Q: The target is diadenosine hexaphosphate hydrolase, with the sequence: MNDFVVRAYGILINHKNEVLLSHEKEFGMEFTKFPGGGLEYGEGLRECLAREFLEETGQHVKVLEHFYTTDFFVESAFHEKRQLISVYFYVDAIGFEKPADTELQNFLWKPINMLSEEDVTFPVDKYVVSLLKKQMDN

The starting design is a minibinder: QSFYNSPFGIQLRKRMKLAQRLIRMLEAGEEPDPADVDSILGPQDLTPAEKLAKLKAQVARVRDKFMR

Modelled complex:
Amino acid sequence: MNDFVVRAYGILINHKNEVLLSHEKEFGMEFTKFPGGGLEYGEGLRECLAREFLEETGQHVKVLEHFYTTDFFVESAFHEKRQLISVYFYVDAIGFEKPADTELQNFLWKPINMLSEEDVTFPVDKYVVSLLKKQMDN
Amino acid sequence: QSFYNSPFGIQLRKRMKLAQRLIRMLEAGEEPDPADVDSILGPQDLTPAEKLAKLKAQVARVRDKFMR
């Protein structure tokens, strides 16, 4: 059993300067996050992110440059004493189409000029939103 | 405030325990309280087999999303 979990997330921005977010419902709890998921043994971070996008959206993406990696302690929601490392990359996809809504997951395009920390649920994602807005405002 | 001790984290763990208990009840042939099932799955007209399948799927998704 390891005490670390690594997760990879994608920042996909379309030609309208909108970022893709995933609104999800589990256990009757709603939350919004960047698309992505957990690294599995035997794959690299970029492979993980491409796999997660394919699984969640049915579409292939190209994983681009690194954006951010958490550099402070983040504890798992499930396990006391399990540490998270979250890694964010830009991604791109030619002709990407927002998947149809399902019972448990609705993707949305959010214009970056309307994006705020309240649009995402989890603390690391909120920080990433603040970084993204600073870069895009320039 | 750590994610483990956040209101979201606390509620997530409570609901995981509830979902696992509901699974155990259904596997034993018992009928769970409809309110408990609805709190996890939403109000739906489901057979016991459908409840079991959906609960197991949500447990697996939550584990993948928040434990890995």

All structures and binding effects here are computed predictions, with no laboratory measurement behind them.

What does the first round, Y4R in the binder's opening loop, do?

A: It ranks about level with the start, which remains the incumbent. Tyr4 lies against the target loop from Glu75 to Glu80. Arginine gives up Ser76, Phe78 and His79, but hydrogen-bonds to the Ala77 backbone and forms a salt bridge with Glu80. The new polar contacts seem to offset the lost ring packing.

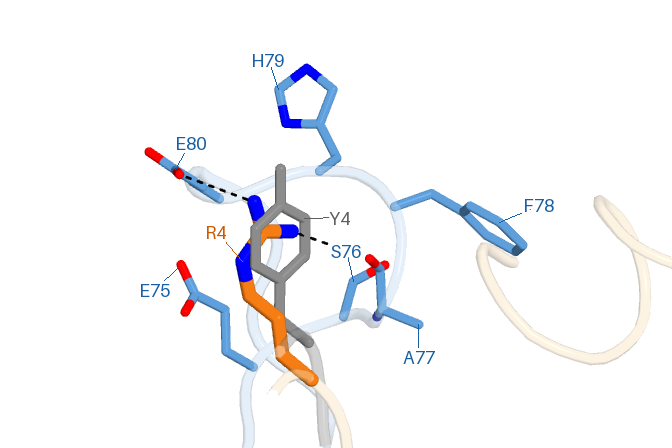
Y4R beside the target's Glu75 to Glu80, with the old side chain gray, the new one orange and target residues blue. These views use one predicted model apiece and draw its polar contacts as dashes; the text goes by what most predictions agree on, which may be fewer bonds.

Q: And R68I, at the binder's C-terminus?

A: It ranks lower and is dropped. Arg68 makes a salt bridge with the target's Glu40 and a backbone hydrogen bond to Arg7. Isoleucine loses both and settles on target Phe78 and His79, while the binder's Met67 leaves Phe78. The rearranged tail may fit less well.

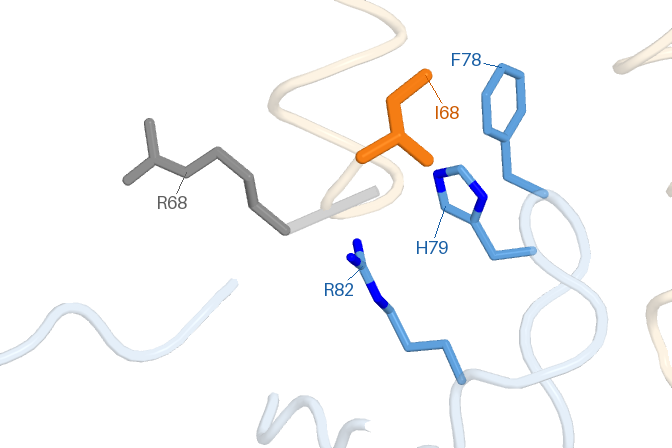
R68I near target Phe78, His79 and Arg82, with the old binder overlaid on the new pose.

Q: What happens with V62L in helix 3?

A: The design falls far behind in the prediction, so valine stays. Val62 nestles against the target's Glu26, Phe27 and Phe78, whereas the leucine variant cannot be placed reliably. The likely reading is a snug site with no room for a longer side chain.

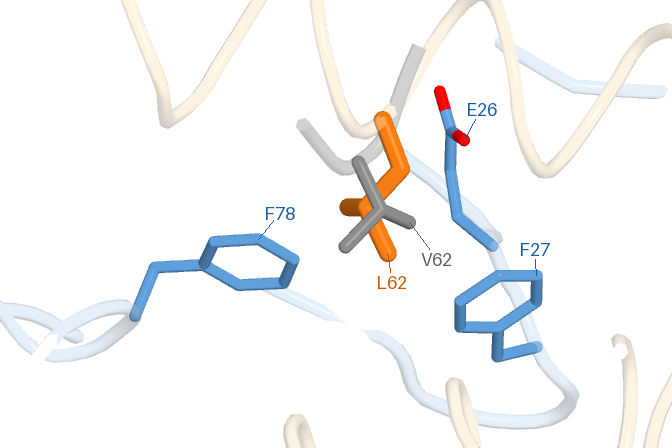
V62L with target Glu26, Phe27 and Phe78.

Q: How does F3Y, in the opening loop, fare?

A: The ranking hardly moves, and the incumbent stands. Phe3 rests on the target's Ala77 and Phe122. Tyrosine keeps these, adds Val74, Leu84 and Pro123, and hydrogen-bonds to the backbones of Glu75 and Val124. Either ring seems acceptable, and the extra contacts bring no predicted gain.

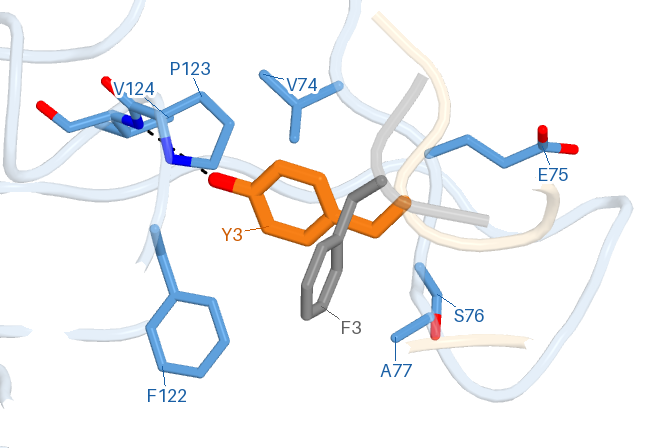
F3Y among target Val74, Glu75, Ala77, Phe122, Pro123 and Val124.

Q: What about R13Q in helix 1?

A: It comes out even and is not kept. Like arginine, glutamine hydrogen-bonds to the backbone of the target's Ala77 and leans on Phe78, though it stops packing against Ala77. A hydrogen-bond donor may be enough here, with or without a charge.

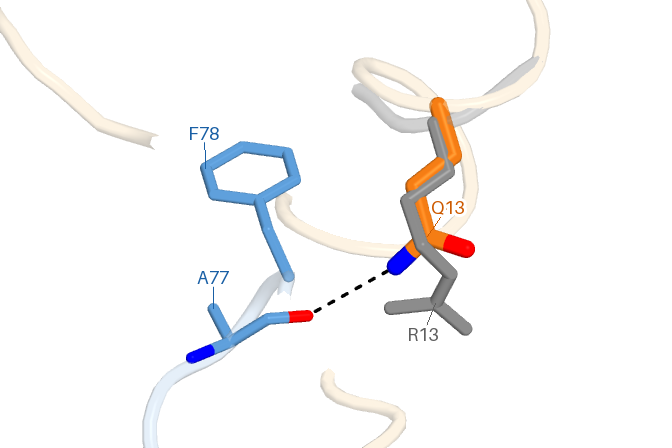
R13Q next to target Ala77 and Phe78.

Q: And Q11E, in the same helix?

A: This ranks higher and becomes the incumbent. Glutamine and glutamate both touch the target's Met29, so the local contact doesn't explain the gain. Elsewhere, binder Tyr4 picks up a backbone hydrogen bond with target Ser76. Glutamate might steady the helix by pairing with the binder's own Lys14 or Arg15, but that is conjecture.

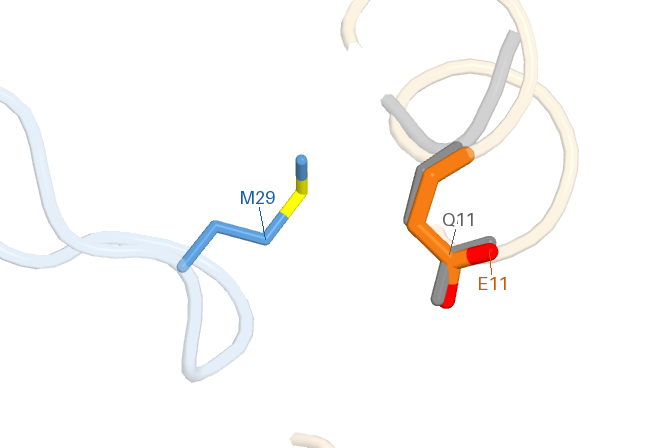
Q11E beside target Met29.

Q: What does S39G do in helix 2?

A: It neither gains nor loses ground, and serine is retained. Both residues only graze the target's Phe27 and Gly28, which suggests this side chain contributes little to the interface.

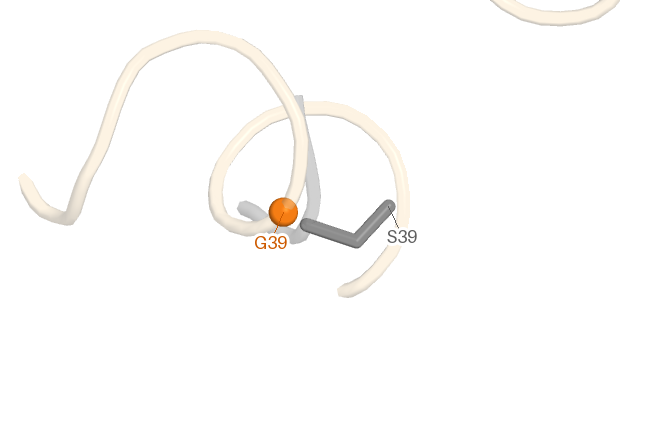
S39G, with no target residue near enough to be drawn.

Q: How about Q58A in helix 3?

A: It comes out ahead in the prediction and is carried forward with Q11E. Gln58 packs against the target's Phe27 and hydrogen-bonds to its backbone. Alanine keeps only the packing, and binder Lys65 also loses its salt bridge to target Glu26. Alanine's small size and strong helix preference may outweigh those losses.

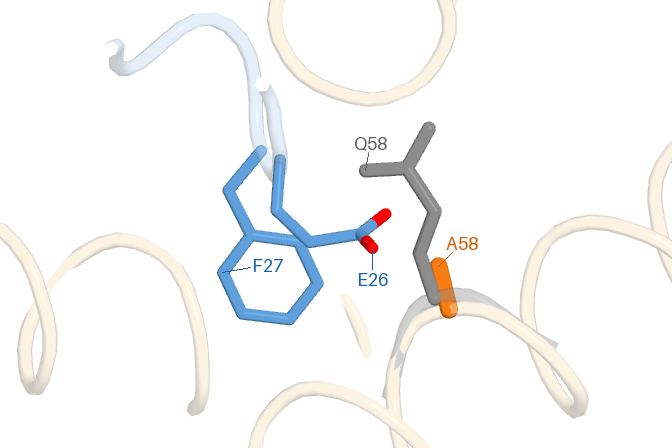
Q58A with target Glu26 and Phe27.

Q: What comes of pairing Q1L, at the N-terminus, with D64N in helix 3?

A: The pair ranks about the same as the incumbent, and neither is adopted. Gln1 has no lasting hold on the target, while leucine lies on its Phe72, Val74 and Pro123 and makes backbone hydrogen bonds with Phe73 and Glu75. Binder residue 64 only brushes target Arg7 either way. The contacts don't show why the added packing brings no benefit.

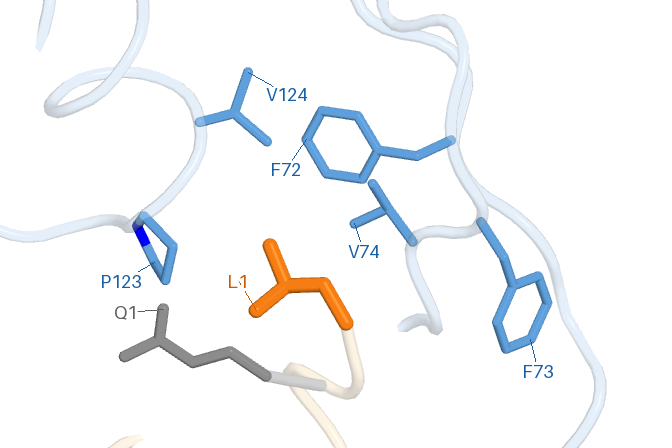
Q1L near target Phe72, Phe73, Val74, Pro123 and Val124.

Q: And F8Y in helix 1?

A: Tyrosine ranks lower, so Phe8 stays. Both rings sit among the target's Met29, Phe31, Thr121 and Phe122. Tyrosine adds a hydrogen bond to the Glu30 backbone, while binder Ser2 loses its bond to target Glu75. Burying a hydroxyl in this largely nonpolar patch may cost more than the new bond repays.

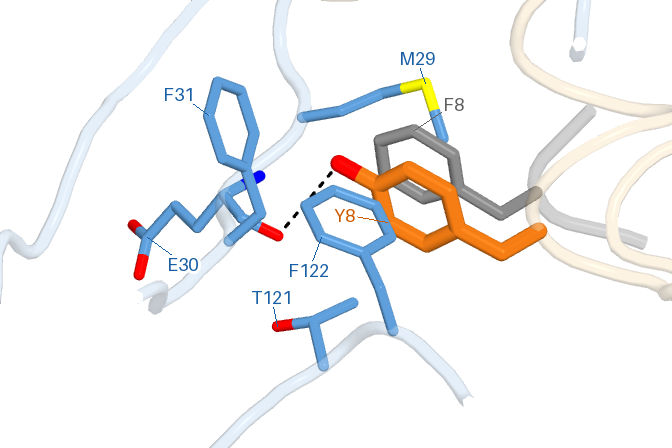
F8Y surrounded by target Met29, Glu30, Phe31, Thr121 and Phe122.

Q: What about G9V together with M16Q, both in helix 1?

A: They come out behind in the prediction and are discarded. Gly9 scarcely reaches the target's Ala77; valine presses on Ala77 and Phe122, both of which binder Phe3 now loses. Met16 spans target Phe27 and Phe78, but the more polar glutamine holds only Phe27. Crowding at one site or weaker hydrophobic packing at the other could be responsible.

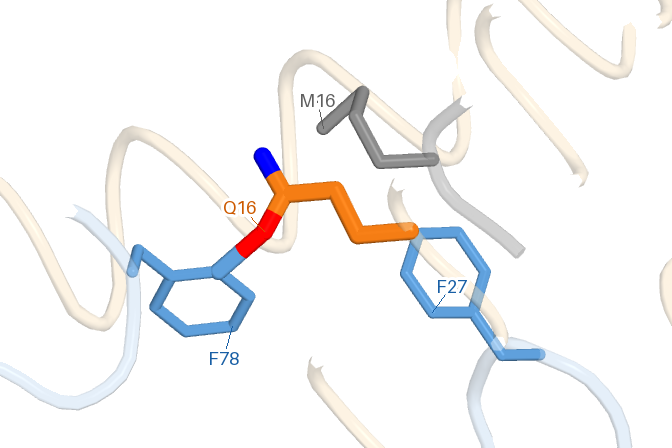
M16Q with target Phe27 and Phe78.

Q: How does I40W in helix 2 turn out?

A: It ranks far lower, and the incumbent is unchanged. Ile40 packs against the target's Phe27, and with tryptophan the prediction finds no dependable arrangement of the complex. The bulky indole probably cannot fit among the binder side chains around that ring.

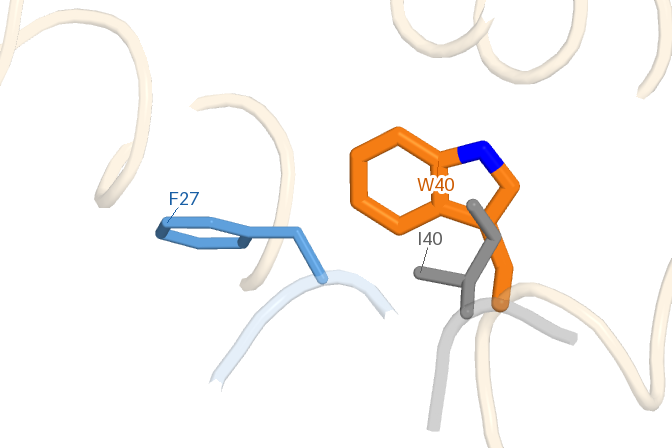
I40W beside target Phe27.

Q: And F66H, near the end of helix 3?

A: Histidine comes out behind and is not kept. In the incumbent, Phe66 rests on the target's Phe78. Histidine keeps that contact, adds Arg82 and makes a backbone hydrogen bond to Arg7. A smaller, more polar ring is plausibly a poorer partner for Phe78.

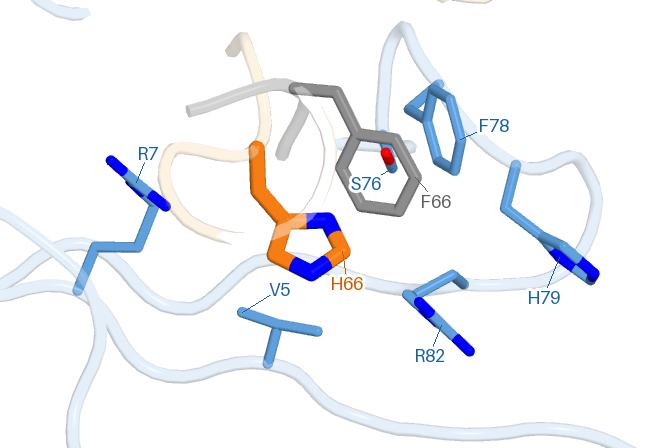
F66H near target Arg7, Phe78, His79 and Arg82.

Q: What happens when V59Y and R61N enter helix 3 together?

A: The design ranks far lower, so both are left out. Tyrosine touches the target's Phe27 as valine does, but is much larger. Arg61 packs on target Glu26 and Leu104 and forms a salt bridge with Glu26, all of which asparagine trades for a hydrogen bond to Glu26. Added bulk, lost charge or both may be at fault.

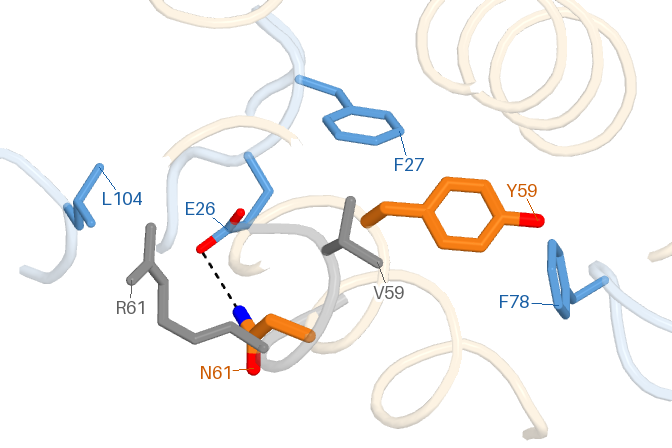
R61N and V59Y with target Glu26, Phe27, Phe78 and Leu104.

Q: What about G9T in helix 1 with D64K in helix 3?

A: This combination ranks higher and takes over as the incumbent. Threonine packs on the target's Ala77, which glycine hardly reaches, and binder Phe3 gains target Leu84. Asp64 merely skims target Arg7, whereas lysine forms a salt bridge with Glu55. A positive charge should suit this acidic region, but neither substitution appears alone, so the credit cannot be assigned.

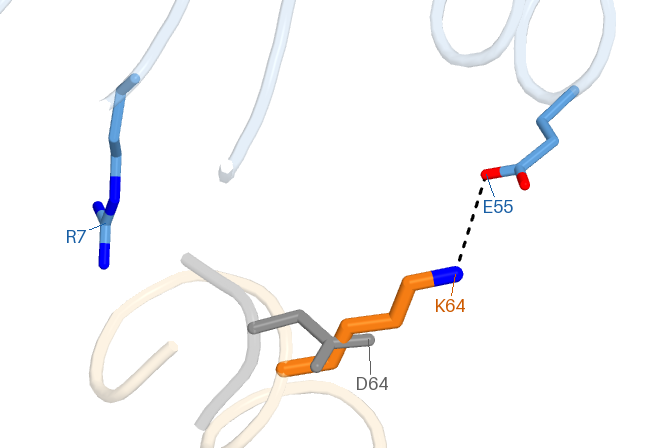
D64K with target Arg7 and Glu55.

Q: And A58Q with K65R, both in helix 3?

A: They land far behind in the prediction and are not adopted. Gln58 regains its hydrogen bond to the backbone of the target's Phe27. Arg65 keeps lysine's salt bridge to target Glu24 and adds Glu26 and Glu56, but loses Phe31 and remains near the like-charged Lys33. The binder's opening loop also sheds contacts with target Glu75, His79 and Leu84. Undoing the helpful Q58A probably contributes, while arginine's own effect is unresolved.

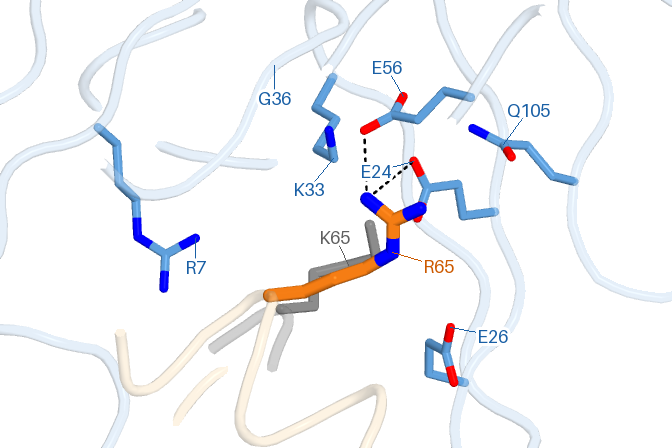
K65R among target Arg7, Glu24, Glu26, Lys33 and Glu56.

Q: Which design is best overall?

A: The one carrying G9T, Q11E, Q58A and D64K, which ranks far higher than the start and has a confidently predicted interface. Its sequence is: QSFYNSPFTIELRKRMKLAQRLIRMLEAGEEPDPADVDSILGPQDLTPAEKLAKLKAAVARVRKKFMR

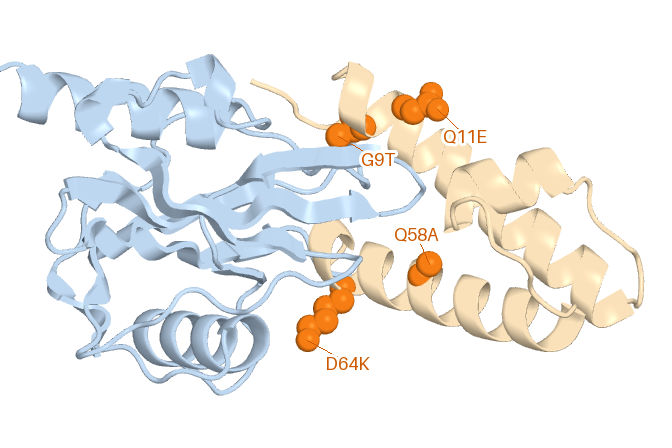
The final complex, with the target pale blue, the binder pale orange and the side chains that differ from the start as orange spheres.

Q: What does this target want from a binder?

A: The predictions favor close nonpolar packing around the target's Phe27 and Phe78. The binder's Met16 and Val62 touch both rings, Ala19, Ile40, Ala58 and Val59 gather at Phe27, and Leu12 and Phe66 meet Phe78. Binder Phe8 covers the patch formed by target Met29, Phe31 and Phe122, with an aromatic ring at position 3 alongside.

Around this core, the best design sets the binder's Arg61, Lys64 and Lys65 against target Glu26, Glu55 and Glu24, and has threonine at 9. Glutamate is favored over glutamine at 11, and arginine over isoleucine at 68. Binder positions 4, 13 and 39 tolerate the alternatives tried.

The predictions argue against extra bulk at binder positions 40 and 62, and against more polar rings at 8 and 66. Added hydrogen bonds or salt bridges do not guarantee stronger predicted binding, and preserving the core's fit appears to matter more.